# A nanobody on the helical face of a YdaS family protein

The surface this nanobody covers is mostly helix. It takes in a long helix near the target's N-terminus, parts of shorter helices and a loop from later in the chain, mixing nonpolar patches with charged and polar side chains. The target is a YdaS family helix-turn-helix protein from Xanthomonadaceae.

Target sequence: MQNSSLEQAVQAIGRAVQAAGGQSRFAAAIGVSPQAVAPYFKRGLSPERCPAAEKATGVRCEELRPDLHWIRKRGRVIGYTVLLPQADGDKSTQQAAA

Starting nanobody: EVQLVESGGGLVQAGGSLRLSCAASGFTSGAYSTYWYRQAPGKEREWVAAILSGGQTVYADSVKGRFTISRDNSKNTVYLQMNSLKPEDTAVYYCNVVRYIDFGYYDDYWGQGTQVTVSS

Computed backbone of the complex, before any changes:
């Protein structure tokens, strides 16, 4: 099965949860309740949580949100911008109801 | 349209095992992940385990080491092997399939649930 950017992001979240040692440890590392982890497997991780996830797990922000352009200074994430592709298949990211 | 049928629930003594099945039909093209949730009487539905479209598995802390989720693609069926069952595992177990479209957009499908009762 080939996949969307969201599916790739969800697979990265799965790797991050495993690397953190499970649902509760991952949740603590990124500052959310354990119950918030499951919805990330549907909608993707919030960009604001990605740096903490990377710090805790080694899974990079570029894997967690490949739809964003991550800005780094000496390897440290300092921000991101929305990718504005000029090619076929242009998409705007919008959140579906959760 | 995707339709999901759970089976394999029942009554089992503590320490025992059950295997739940989630048989899916009506898949369209796209990537799917499958989740198990459970809901005990008077409690909120809680996530139990996931098998992602690429085959990676993830577990809630409460079941890690006791439950194993797996997939048989030839039968479009996902299994939840539940070992070392405890009375606290008593719940209706629901299969949930998610079809990913794009960030902010996904389809969400649920089965009717299957009852698991663990007696002491």
């Amino acid at each position: 099965m080939q996949n969307s950017s969201l599916e790739q992001a969800v697979q990265a979240i799965g790797r991050a949860v495993q690397a953190a040692g499970g649902q509760s440890r991952f949740a603590a590392a990124i500052g959310v309740s354990p119950q918030a982890v499951a919805p990330y497997f549907k909608r993707g991780l919030s960009p604001e949580r990605c740096p903490a996830a990377e710090k805790a797990t080694g899974v990079r922000c570029e894997e967690l949100r490949p739809d964003l352009h991550w800005i780094r200074k000496r390897g440290r994430v300092i921000g991101y911008t929305v990718l504005l592709p000029q090619a076929d298949g242009d998409k705007s990211t919008q959140q579906a109801a959760a | 349209e995707v339709q999901l049928v759970e089976s394999g629930g029942g009554l089992v003594q503590a320490g025992g095992s059950l295997r739940l099945s989630c048989a899916a039909s009506g898949f369209t093209s796209g990537a799917y992940s499958t989740y198990w949730y459970r809901q005990a009487p008077g409690k909120e539905r809680e996530w139990v385990a996931a098998i992602l479209s690429g085959g990676q598995t993830v577990y809630a802390d409460s079941v890690k080491g006791r439950f194993t989720i797996s997939r048989d693609n030839s039968k479009n069926t996902v299994y939840l092997q539940m070992n070392s069952l405890k009375p606290e595992d008593t719940a209706v177990y629901y299969c949930n399939v998610v079809r990913y479209i794009d960030f902010g957009y996904y389809d969400d499908y649920w089965g009717q649930g299957t009852q698991v009762t663990v007696s002491s």

Residues are numbered sequentially along each chain, not by an antibody scheme. All the structures and outcomes here are computed predictions, and none is measured.

At the start, the nanobody's CDR2 loop lies along the long helix, from the target's Glu7 to Gln18. CDR3 covers the beginning of that helix and reaches the target's Lys42, Arg65 and Asp67. CDR1 meets the target's Phe41, while the framework touches its Gln23 and Ser24.

Each design makes swaps in the reference, the best nanobody so far, and is compared with it.

## The rim near Gln11 and Leu6

The first design changes glycine 54 to aspartate and aspartate 102 to glutamate, and it is predicted to bind more tightly than the starting nanobody. Gly54 only grazes the target's Gln11, whereas Asp54 has a side chain to rest against it. The nanobody's Gln56 also gains a hydrogen bond to the Gln11 backbone, though Leu52 and Asp61 lose some packing. Position 102 just brushes the target's Leu6 with either acid. The contacts suggest a better fit around Gln11, but neither swap is tested alone. Both carry forward in the new reference.

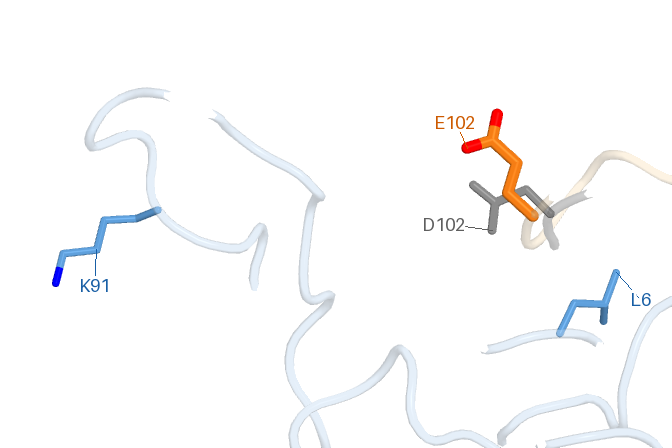
Aspartate 102 to glutamate, with the old side chain in gray, the new one in orange and the target's Leu6 and Lys91 in blue. Throughout, dashed lines are the polar contacts of just the one model drawn; the discussion ignores those that don't recur across predictions.

## CDR3 between the long helix and the Arg65 loop

Phenylalanine 103 to tryptophan, paired with aspartate 108 to alanine, scores far below the reference, with no reliable bound structure. In the reference, Phe103 sits among the target's Ser5, Leu6, Ala9, Arg65, Pro66 and Asp67, and Asp108 forms a salt bridge with the target's Lys42. Tryptophan may be too large for the first site, and alanine cannot pair with a charge at the second. Either could explain the loss.

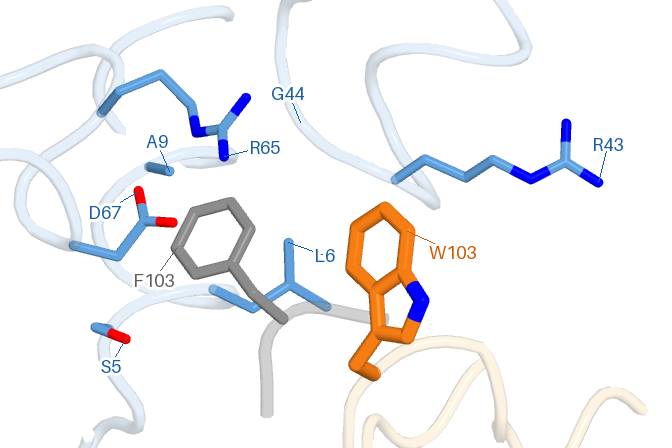
Phenylalanine 103 to tryptophan, overlaid on the reference pose near the target's Leu6, Ala9, Arg65 and Asp67.

Next come glutamine 56 to isoleucine and phenylalanine 103 to serine. This design is predicted to bind much more weakly, and its position on the target is uncertain. Gln56 hydrogen-bonds to the target's Gln18 and to the backbone of Gln11 and Arg15, which an isoleucine side chain cannot do. Serine, meanwhile, would leave most of the ring's space empty.

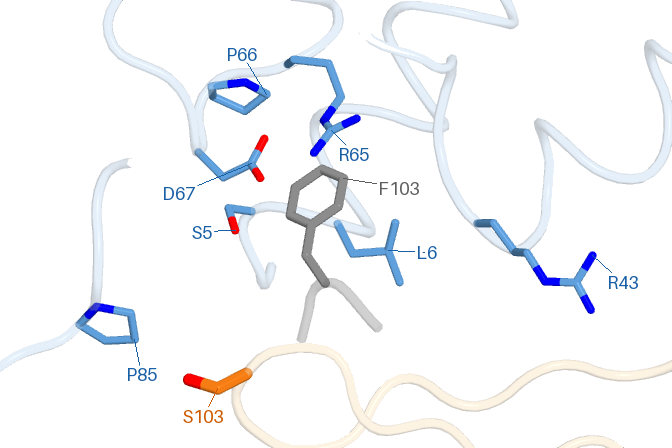
Phenylalanine 103 to serine, placed on the reference pose beside the target's Ser5, Leu6, Arg65 and Pro66.

With isoleucine 101 to threonine and phenylalanine 103 to glycine, the nanobody underperforms badly in silico and finds no convincing pose. Ile101 has only a glancing contact with the target's Ser4, so the missing ring is the more obvious suspect. Glycine also makes a backbone more flexible, which may unsettle CDR3.

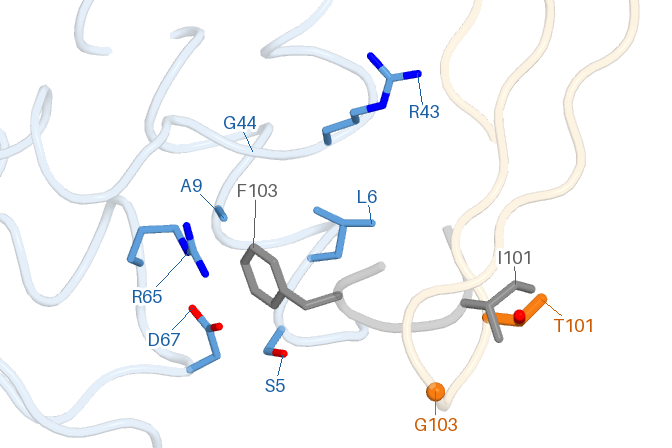
Isoleucine 101 to threonine and phenylalanine 103 to glycine, overlaid on the reference pose near the target's Ser5, Leu6, Ala9 and Arg65.

## CDR2 and CDR3 along the long helix

Combining threonine 57 to tyrosine with tyrosine 100 to glutamine is computed to be strongly unfavorable. No dependable complex emerges. Thr57 binds the target's Gln18 through its backbone, a bond tyrosine could in principle keep. Tyr100 lies against the target's Leu6, Glu7, Val10 and Lys42 and hydrogen-bonds to the Phe41 backbone. A flexible, polar glutamine is probably a poor replacement for that broad ring.

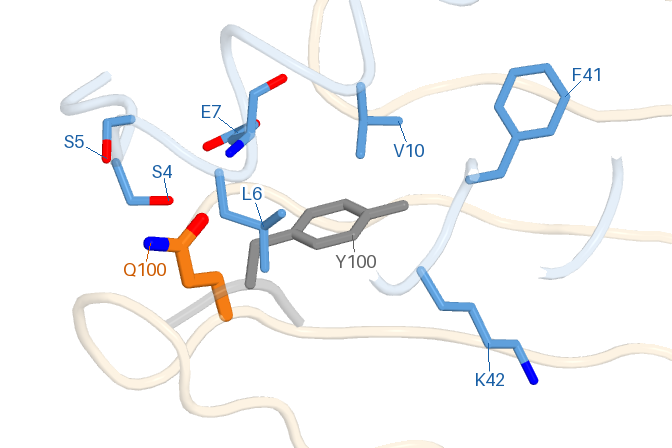
Tyrosine 100 to glutamine, shown on the reference pose with the target's Leu6, Glu7, Val10, Phe41 and Lys42.

Tyrosine 59 to alanine plus isoleucine 101 to tyrosine scores far lower, again without a trustworthy pose. The contacts do not explain this, since Tyr59 hardly reaches the target's Gln23 and Ile101 only skims Ser4. One or both may help hold the nanobody's own loops in shape.

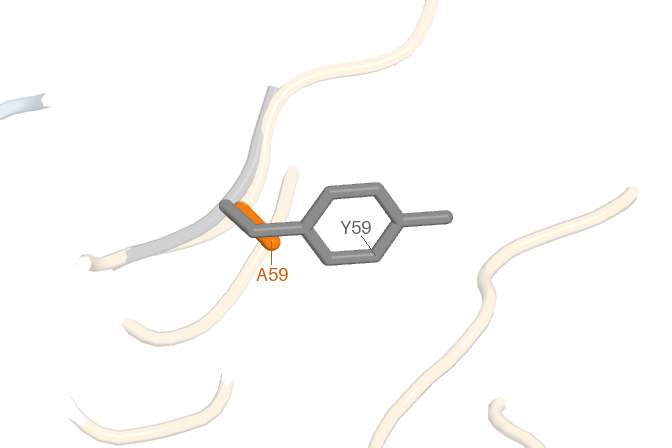
Tyrosine 59 to alanine on the reference pose, with no target residue near enough to be drawn.

A design with glycine 30 to serine and glutamine 56 to isoleucine falls well short of the reference in silico and cannot be placed with confidence. Gly30, in CDR1, has no consistent contact with the target. The lost Gln56 hydrogen bonds offer one explanation, although replacing a glycine can also restrict the shapes a loop adopts.

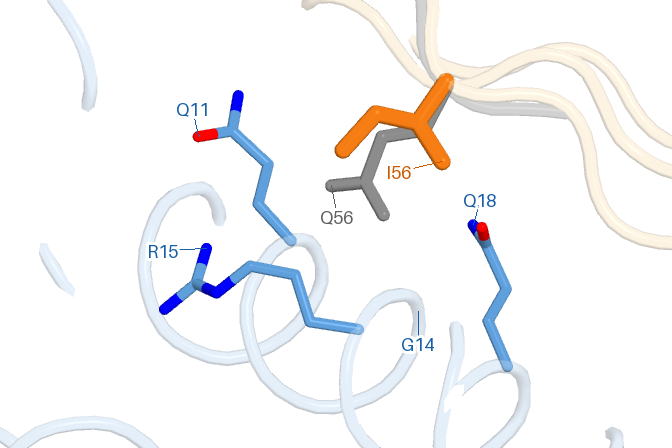
Glutamine 56 to isoleucine, overlaid on the reference pose beside the target's Gln11, Gly14, Arg15 and Gln18.

Serine 53 to aspartate, together with phenylalanine 103 to threonine, is predicted to bind far more weakly, leaving the pose unresolved. Ser53 hydrogen-bonds to the target's Glu7 and Gln11. Aspartate would replace its hydroxyl with a negative charge next to Glu7, where repulsion is likely. Threonine is also too short to cover what Phe103 covers.

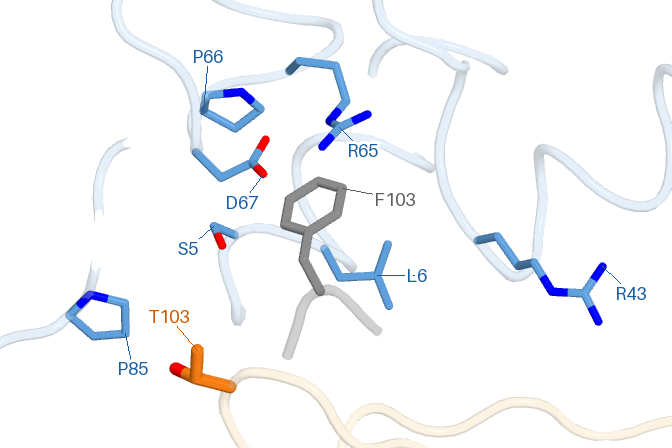
Phenylalanine 103 to threonine, placed on the reference pose near the target's Ser5, Leu6, Arg65 and Asp67.

Changing aspartate 54 to glutamate and tyrosine 105 to aspartate gives a design that scores below the reference. Glu54 still rests on the target's Gln11 and adds a hydrogen bond to Asn3, and the nanobody's Leu52 now meets Gln11 too. Position 105 stays at the fringe of the target's Leu6. However, Gln56 loses its bond to the Gln11 backbone, and Tyr100 no longer lies against the target's Lys42. A new bond at the edge apparently does not make up for losses nearer the center.

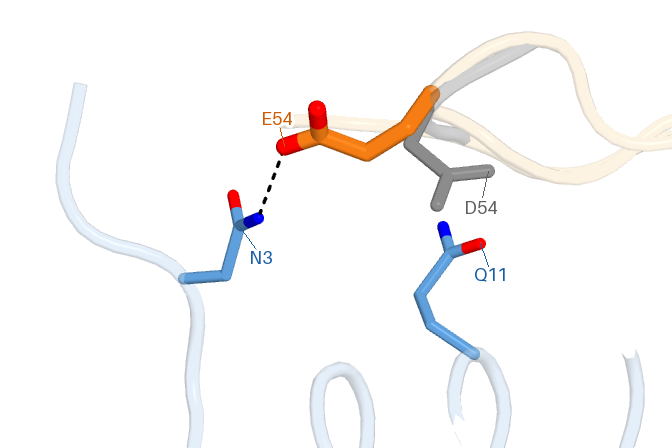
Aspartate 54 to glutamate, with the target's Asn3 and Gln11.

## Around Lys42 and along CDR2

Tyrosine 59 to alanine with asparagine 96 to tyrosine is computed to be highly unfavorable and yields no credible complex. Tyr59 is marginal to the interface, but Asn96 hydrogen-bonds to the target's Lys42, which the nanobody's Val98, Tyr106 and Asp108 also surround. A tyrosine could both break that bond and crowd the site. Because Ala59 appears in an earlier low-scoring design, it remains a suspect too.

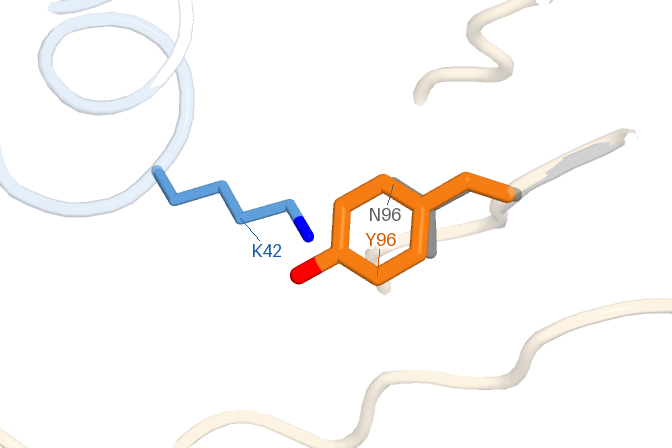
Asparagine 96 to tyrosine, overlaid on the reference pose next to the target's Lys42.

When glutamine 56 to isoleucine is paired with isoleucine 101 to threonine, predicted binding is much weaker and no pose stands out. The first swap removes the amide that bonds to the target's Gln11, Arg15 and Gln18. The second puts a smaller, more polar residue near its Ser4. Their separate costs remain unknown.

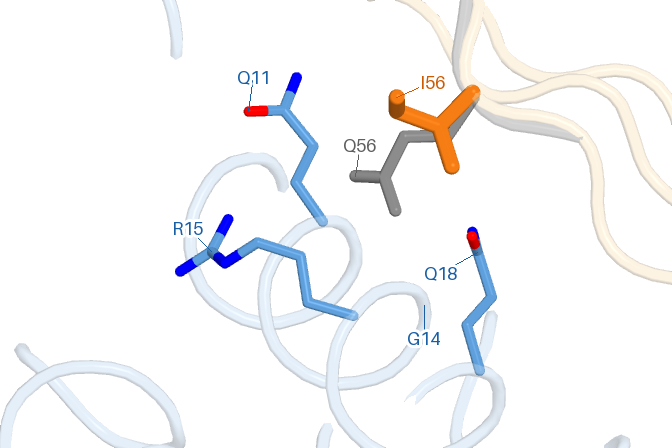
Glutamine 56 to isoleucine, shown on the reference pose with the target's Gln11, Gly14, Arg15 and Gln18.

The pair serine 53 to threonine and threonine 57 to leucine underperforms by a wide margin in silico, with no reliable docking. Threonine keeps the hydroxyl that Ser53 offers the target's Glu7 and Gln11, but its extra methyl may spoil the geometry. Leucine might shift the backbone that bonds to the target's Gln18.

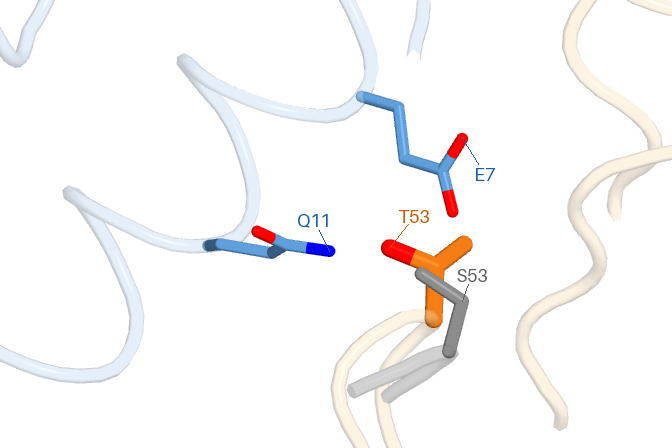
Serine 53 to threonine, placed on the reference pose by the target's Glu7 and Gln11.

Serine 53 to threonine appears again, now with tyrosine 106 to tryptophan. The design scores far below the reference, and its placement is uncertain. Tyr106 lies against the target's Lys42, where a larger ring may not fit. Two large losses that share Thr53 hint that there is little spare room by the target's Glu7 and Gln11, though neither isolates that swap.

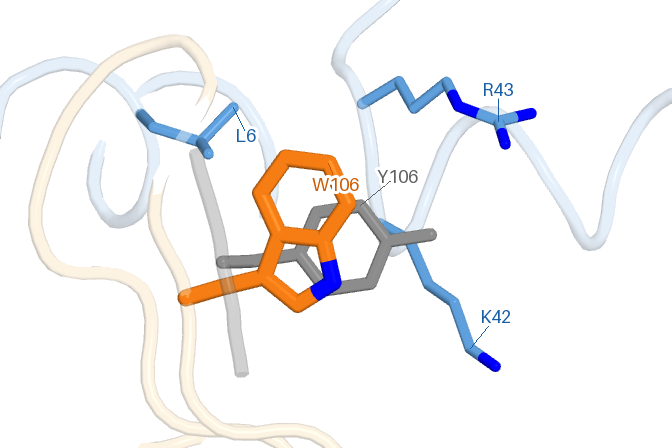
Tyrosine 106 to tryptophan, overlaid on the reference pose near the target's Leu6, Lys42 and Arg43.

## The CDR3 tip and its neighbors

Tyrosine 100 to phenylalanine, along with glutamate 102 to lysine, is predicted to bind much more tightly. Phe100 keeps the ring contacts with the target's Leu6, Glu7, Val10 and Lys42 while giving up the hydrogen bond to the Phe41 backbone. Nearby packing grows: the nanobody's Tyr35 meets Lys42, Trp47 meets Phe41 and Leu52 regains Val10. Thr57 loses its backbone bond to the target's Gln18.

Removing the hydroxyl may let the two surfaces settle closer together. Lys102 only brushes the target's Ser4 and Leu6, but reversing a charge can act at a distance, so the credit cannot be assigned. Both swaps join Asp54 in the new reference.

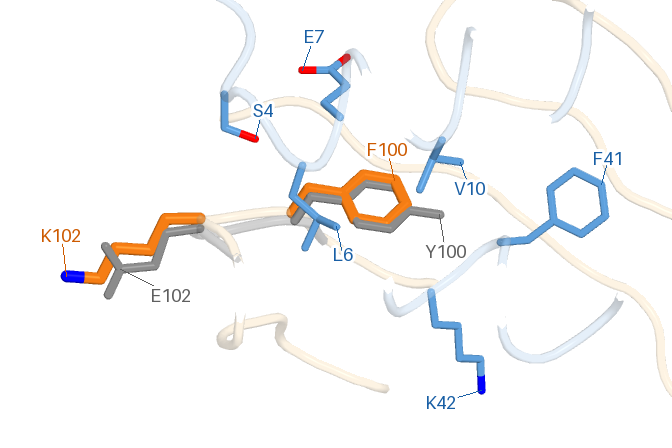
Tyrosine 100 to phenylalanine and glutamate 102 to lysine, with the target's Ser4, Leu6, Glu7, Val10, Phe41 and Lys42.

Against this reference, glutamine 56 to isoleucine with lysine 102 to aspartate is predicted to bind more weakly. Ile56 rests on the target's Gly14, Arg15 and Gln18 but makes none of the glutamine's hydrogen bonds, and Asp102 remains peripheral. The nanobody's Thr57, Val58 and Asp61 pick up contacts, while Tyr35 loses the target's Lys42. Isoleucine can therefore fit here, at least in this background. The decline may reflect the missing bonds, the negative charge at 102, or both.

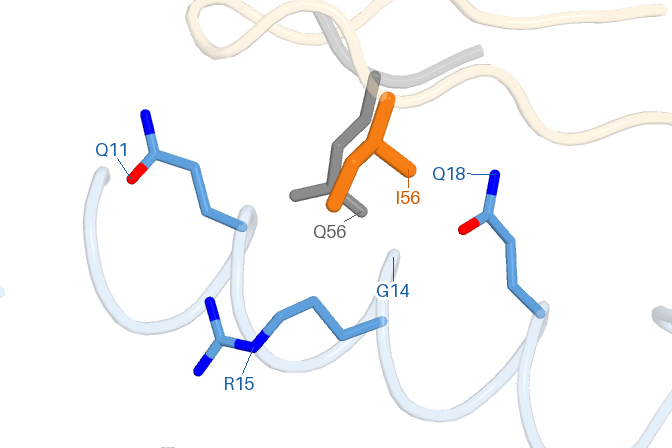
Glutamine 56 to isoleucine, with the target's Gln11, Gly14, Arg15 and Gln18.

Phenylalanine 100 to tyrosine and phenylalanine 103 to tyrosine add a hydroxyl to each ring, and the result is computed to be strongly unfavorable. Tyr100 recovers its bond to the target's Phe41 backbone but loses contact with Lys42, as does Tyr35. Tyr103 bonds to the target's Arg65 and the Arg43 backbone while leaving Ser5 and Ala9. Thr57 regains its bond to Gln18. The design thus gains hydrogen bonds and still loses ground, which suggests that close packing matters more for these rings. Burying a hydroxyl means stripping away its water, a cost that a new bond may not repay.

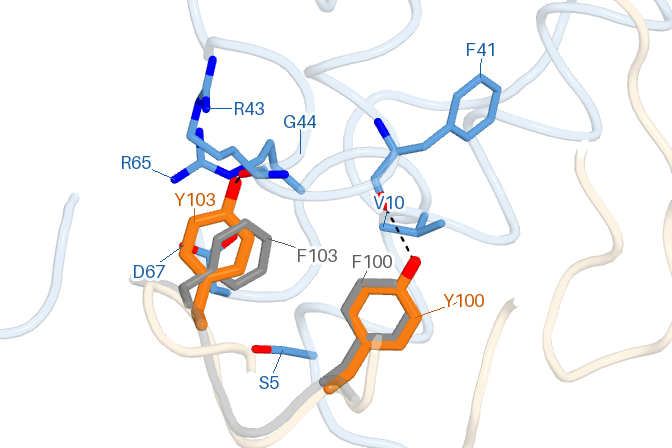
Phenylalanines 100 and 103 to tyrosine, with the target's Ser5, Val10, Phe41, Arg43, Arg65 and Asp67.

Isoleucine 101 to leucine plus phenylalanine 103 to asparagine scores far below the reference. Neither new residue keeps a steady hold on the target, and the nanobody shifts. Its Tyr35, Leu52 and Gln56 lose their packing against the target's Lys42, Val10 and Gly14, respectively. That spread of losses fits the idea that Phe103 helps anchor the whole pose, though Leu101 may contribute.

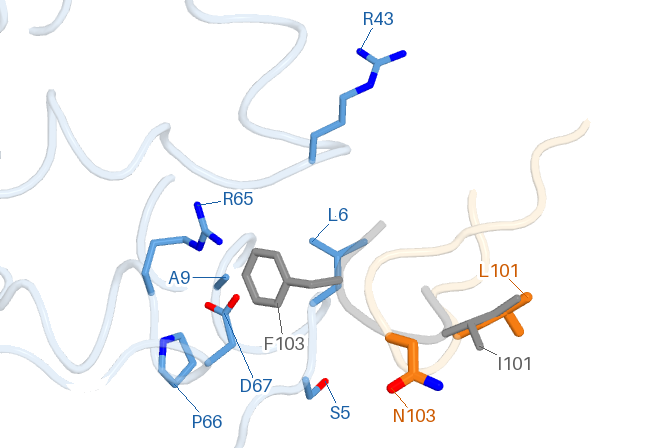
Isoleucine 101 to leucine and phenylalanine 103 to asparagine, near the target's Ser5, Leu6, Ala9, Arg65 and Asp67.

With isoleucine 101 to threonine and lysine 102 to glutamate, the design underperforms heavily in silico and has no dependable pose. The slight contacts of these positions with the target's Ser4 and Leu6 do not account for it. Glu102 is compatible with a bound pose in the previous reference, whereas every design that replaces Ile101 fares poorly. Ile101 may therefore support the loop's shape.

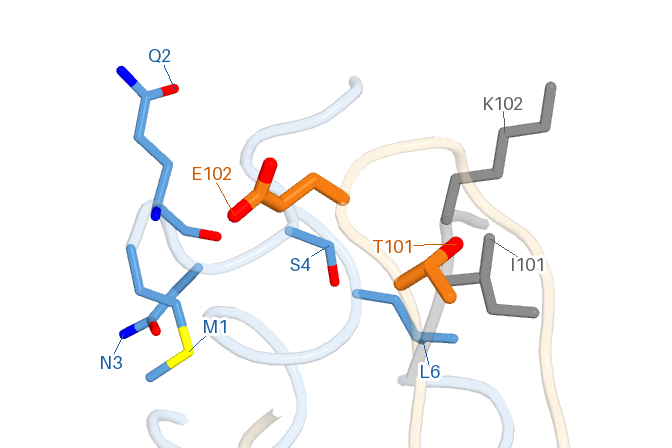
Isoleucine 101 to threonine and lysine 102 to glutamate, overlaid on the reference pose near the target's Asn3, Ser4 and Leu6.

## The polar partners of Lys42

Asparagine 96 to tyrosine, combined with aspartate 108 to leucine, is predicted to bind far more weakly, and no convincing complex forms. Asn96 supplies a hydrogen bond to the target's Lys42, and Asp108 supplies the salt bridge. Replacing both probably leaves the lysine's charge poorly compensated among bulky, less polar neighbors.

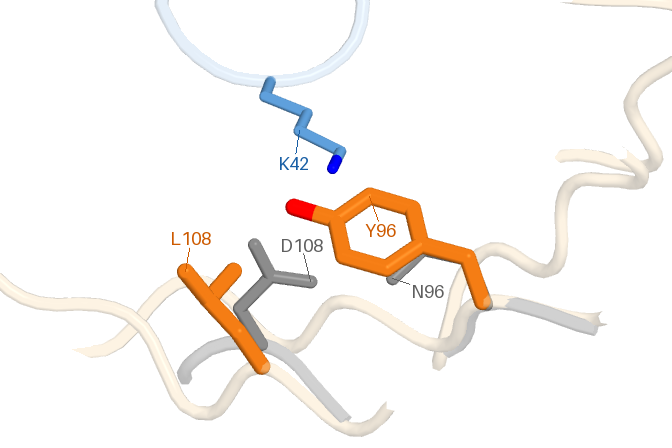
Asparagine 96 to tyrosine and aspartate 108 to leucine, placed on the reference pose around the target's Lys42.

## What this target wants from a binder

The best design overall carries Asp54, Phe100 and Lys102. It scores far above the starting nanobody, and its interface is predicted with confidence.

Final nanobody: EVQLVESGGGLVQAGGSLRLSCAASGFTSGAYSTYWYRQAPGKEREWVAAILSDGQTVYADSVKGRFTISRDNSKNTVYLQMNSLKPEDTAVYYCNVVRFIKFGYYDDYWGQGTQVTVSS

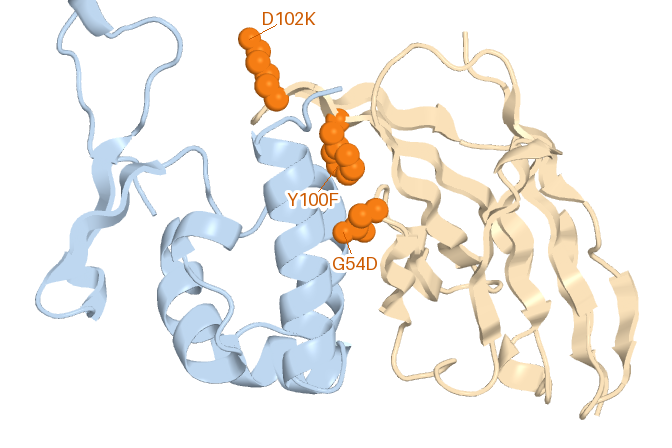
The final complex, with the target in pale blue, the nanobody in pale orange and the side chains that differ from the start as orange spheres.

Because the swaps come in pairs, the preferences at single positions are inferences. The predictions favor two phenylalanines in CDR3: Phe100 against the target's Leu6, Val10 and Lys42, and Phe103 between the long helix and the Arg65 loop. The nanobody's Tyr35, Trp47, Leu52 and Val58 add aromatic and aliphatic cover around the target's Phe41.

Elsewhere they favor well-matched polar groups. The target's Lys42 takes an amide at 96 and an acid at 108, with Val98 and Tyr106 alongside. The long helix suits a small hydroxyl at 53, a short acid at 54 and a glutamine at 56, while the framework's Asp61 bonds to the target's Gln23 and Ser24. At the rim, the best-scoring combination has isoleucine at 101 and lysine at 102.

The predictions argue against making position 103 smaller, larger or more polar, adding hydroxyls to both rings, enlarging Ser53, or removing the partners of the target's Lys42. They also warn against assuming that a residue with little target contact is free to change, or that an extra hydrogen bond is worth the packing it displaces.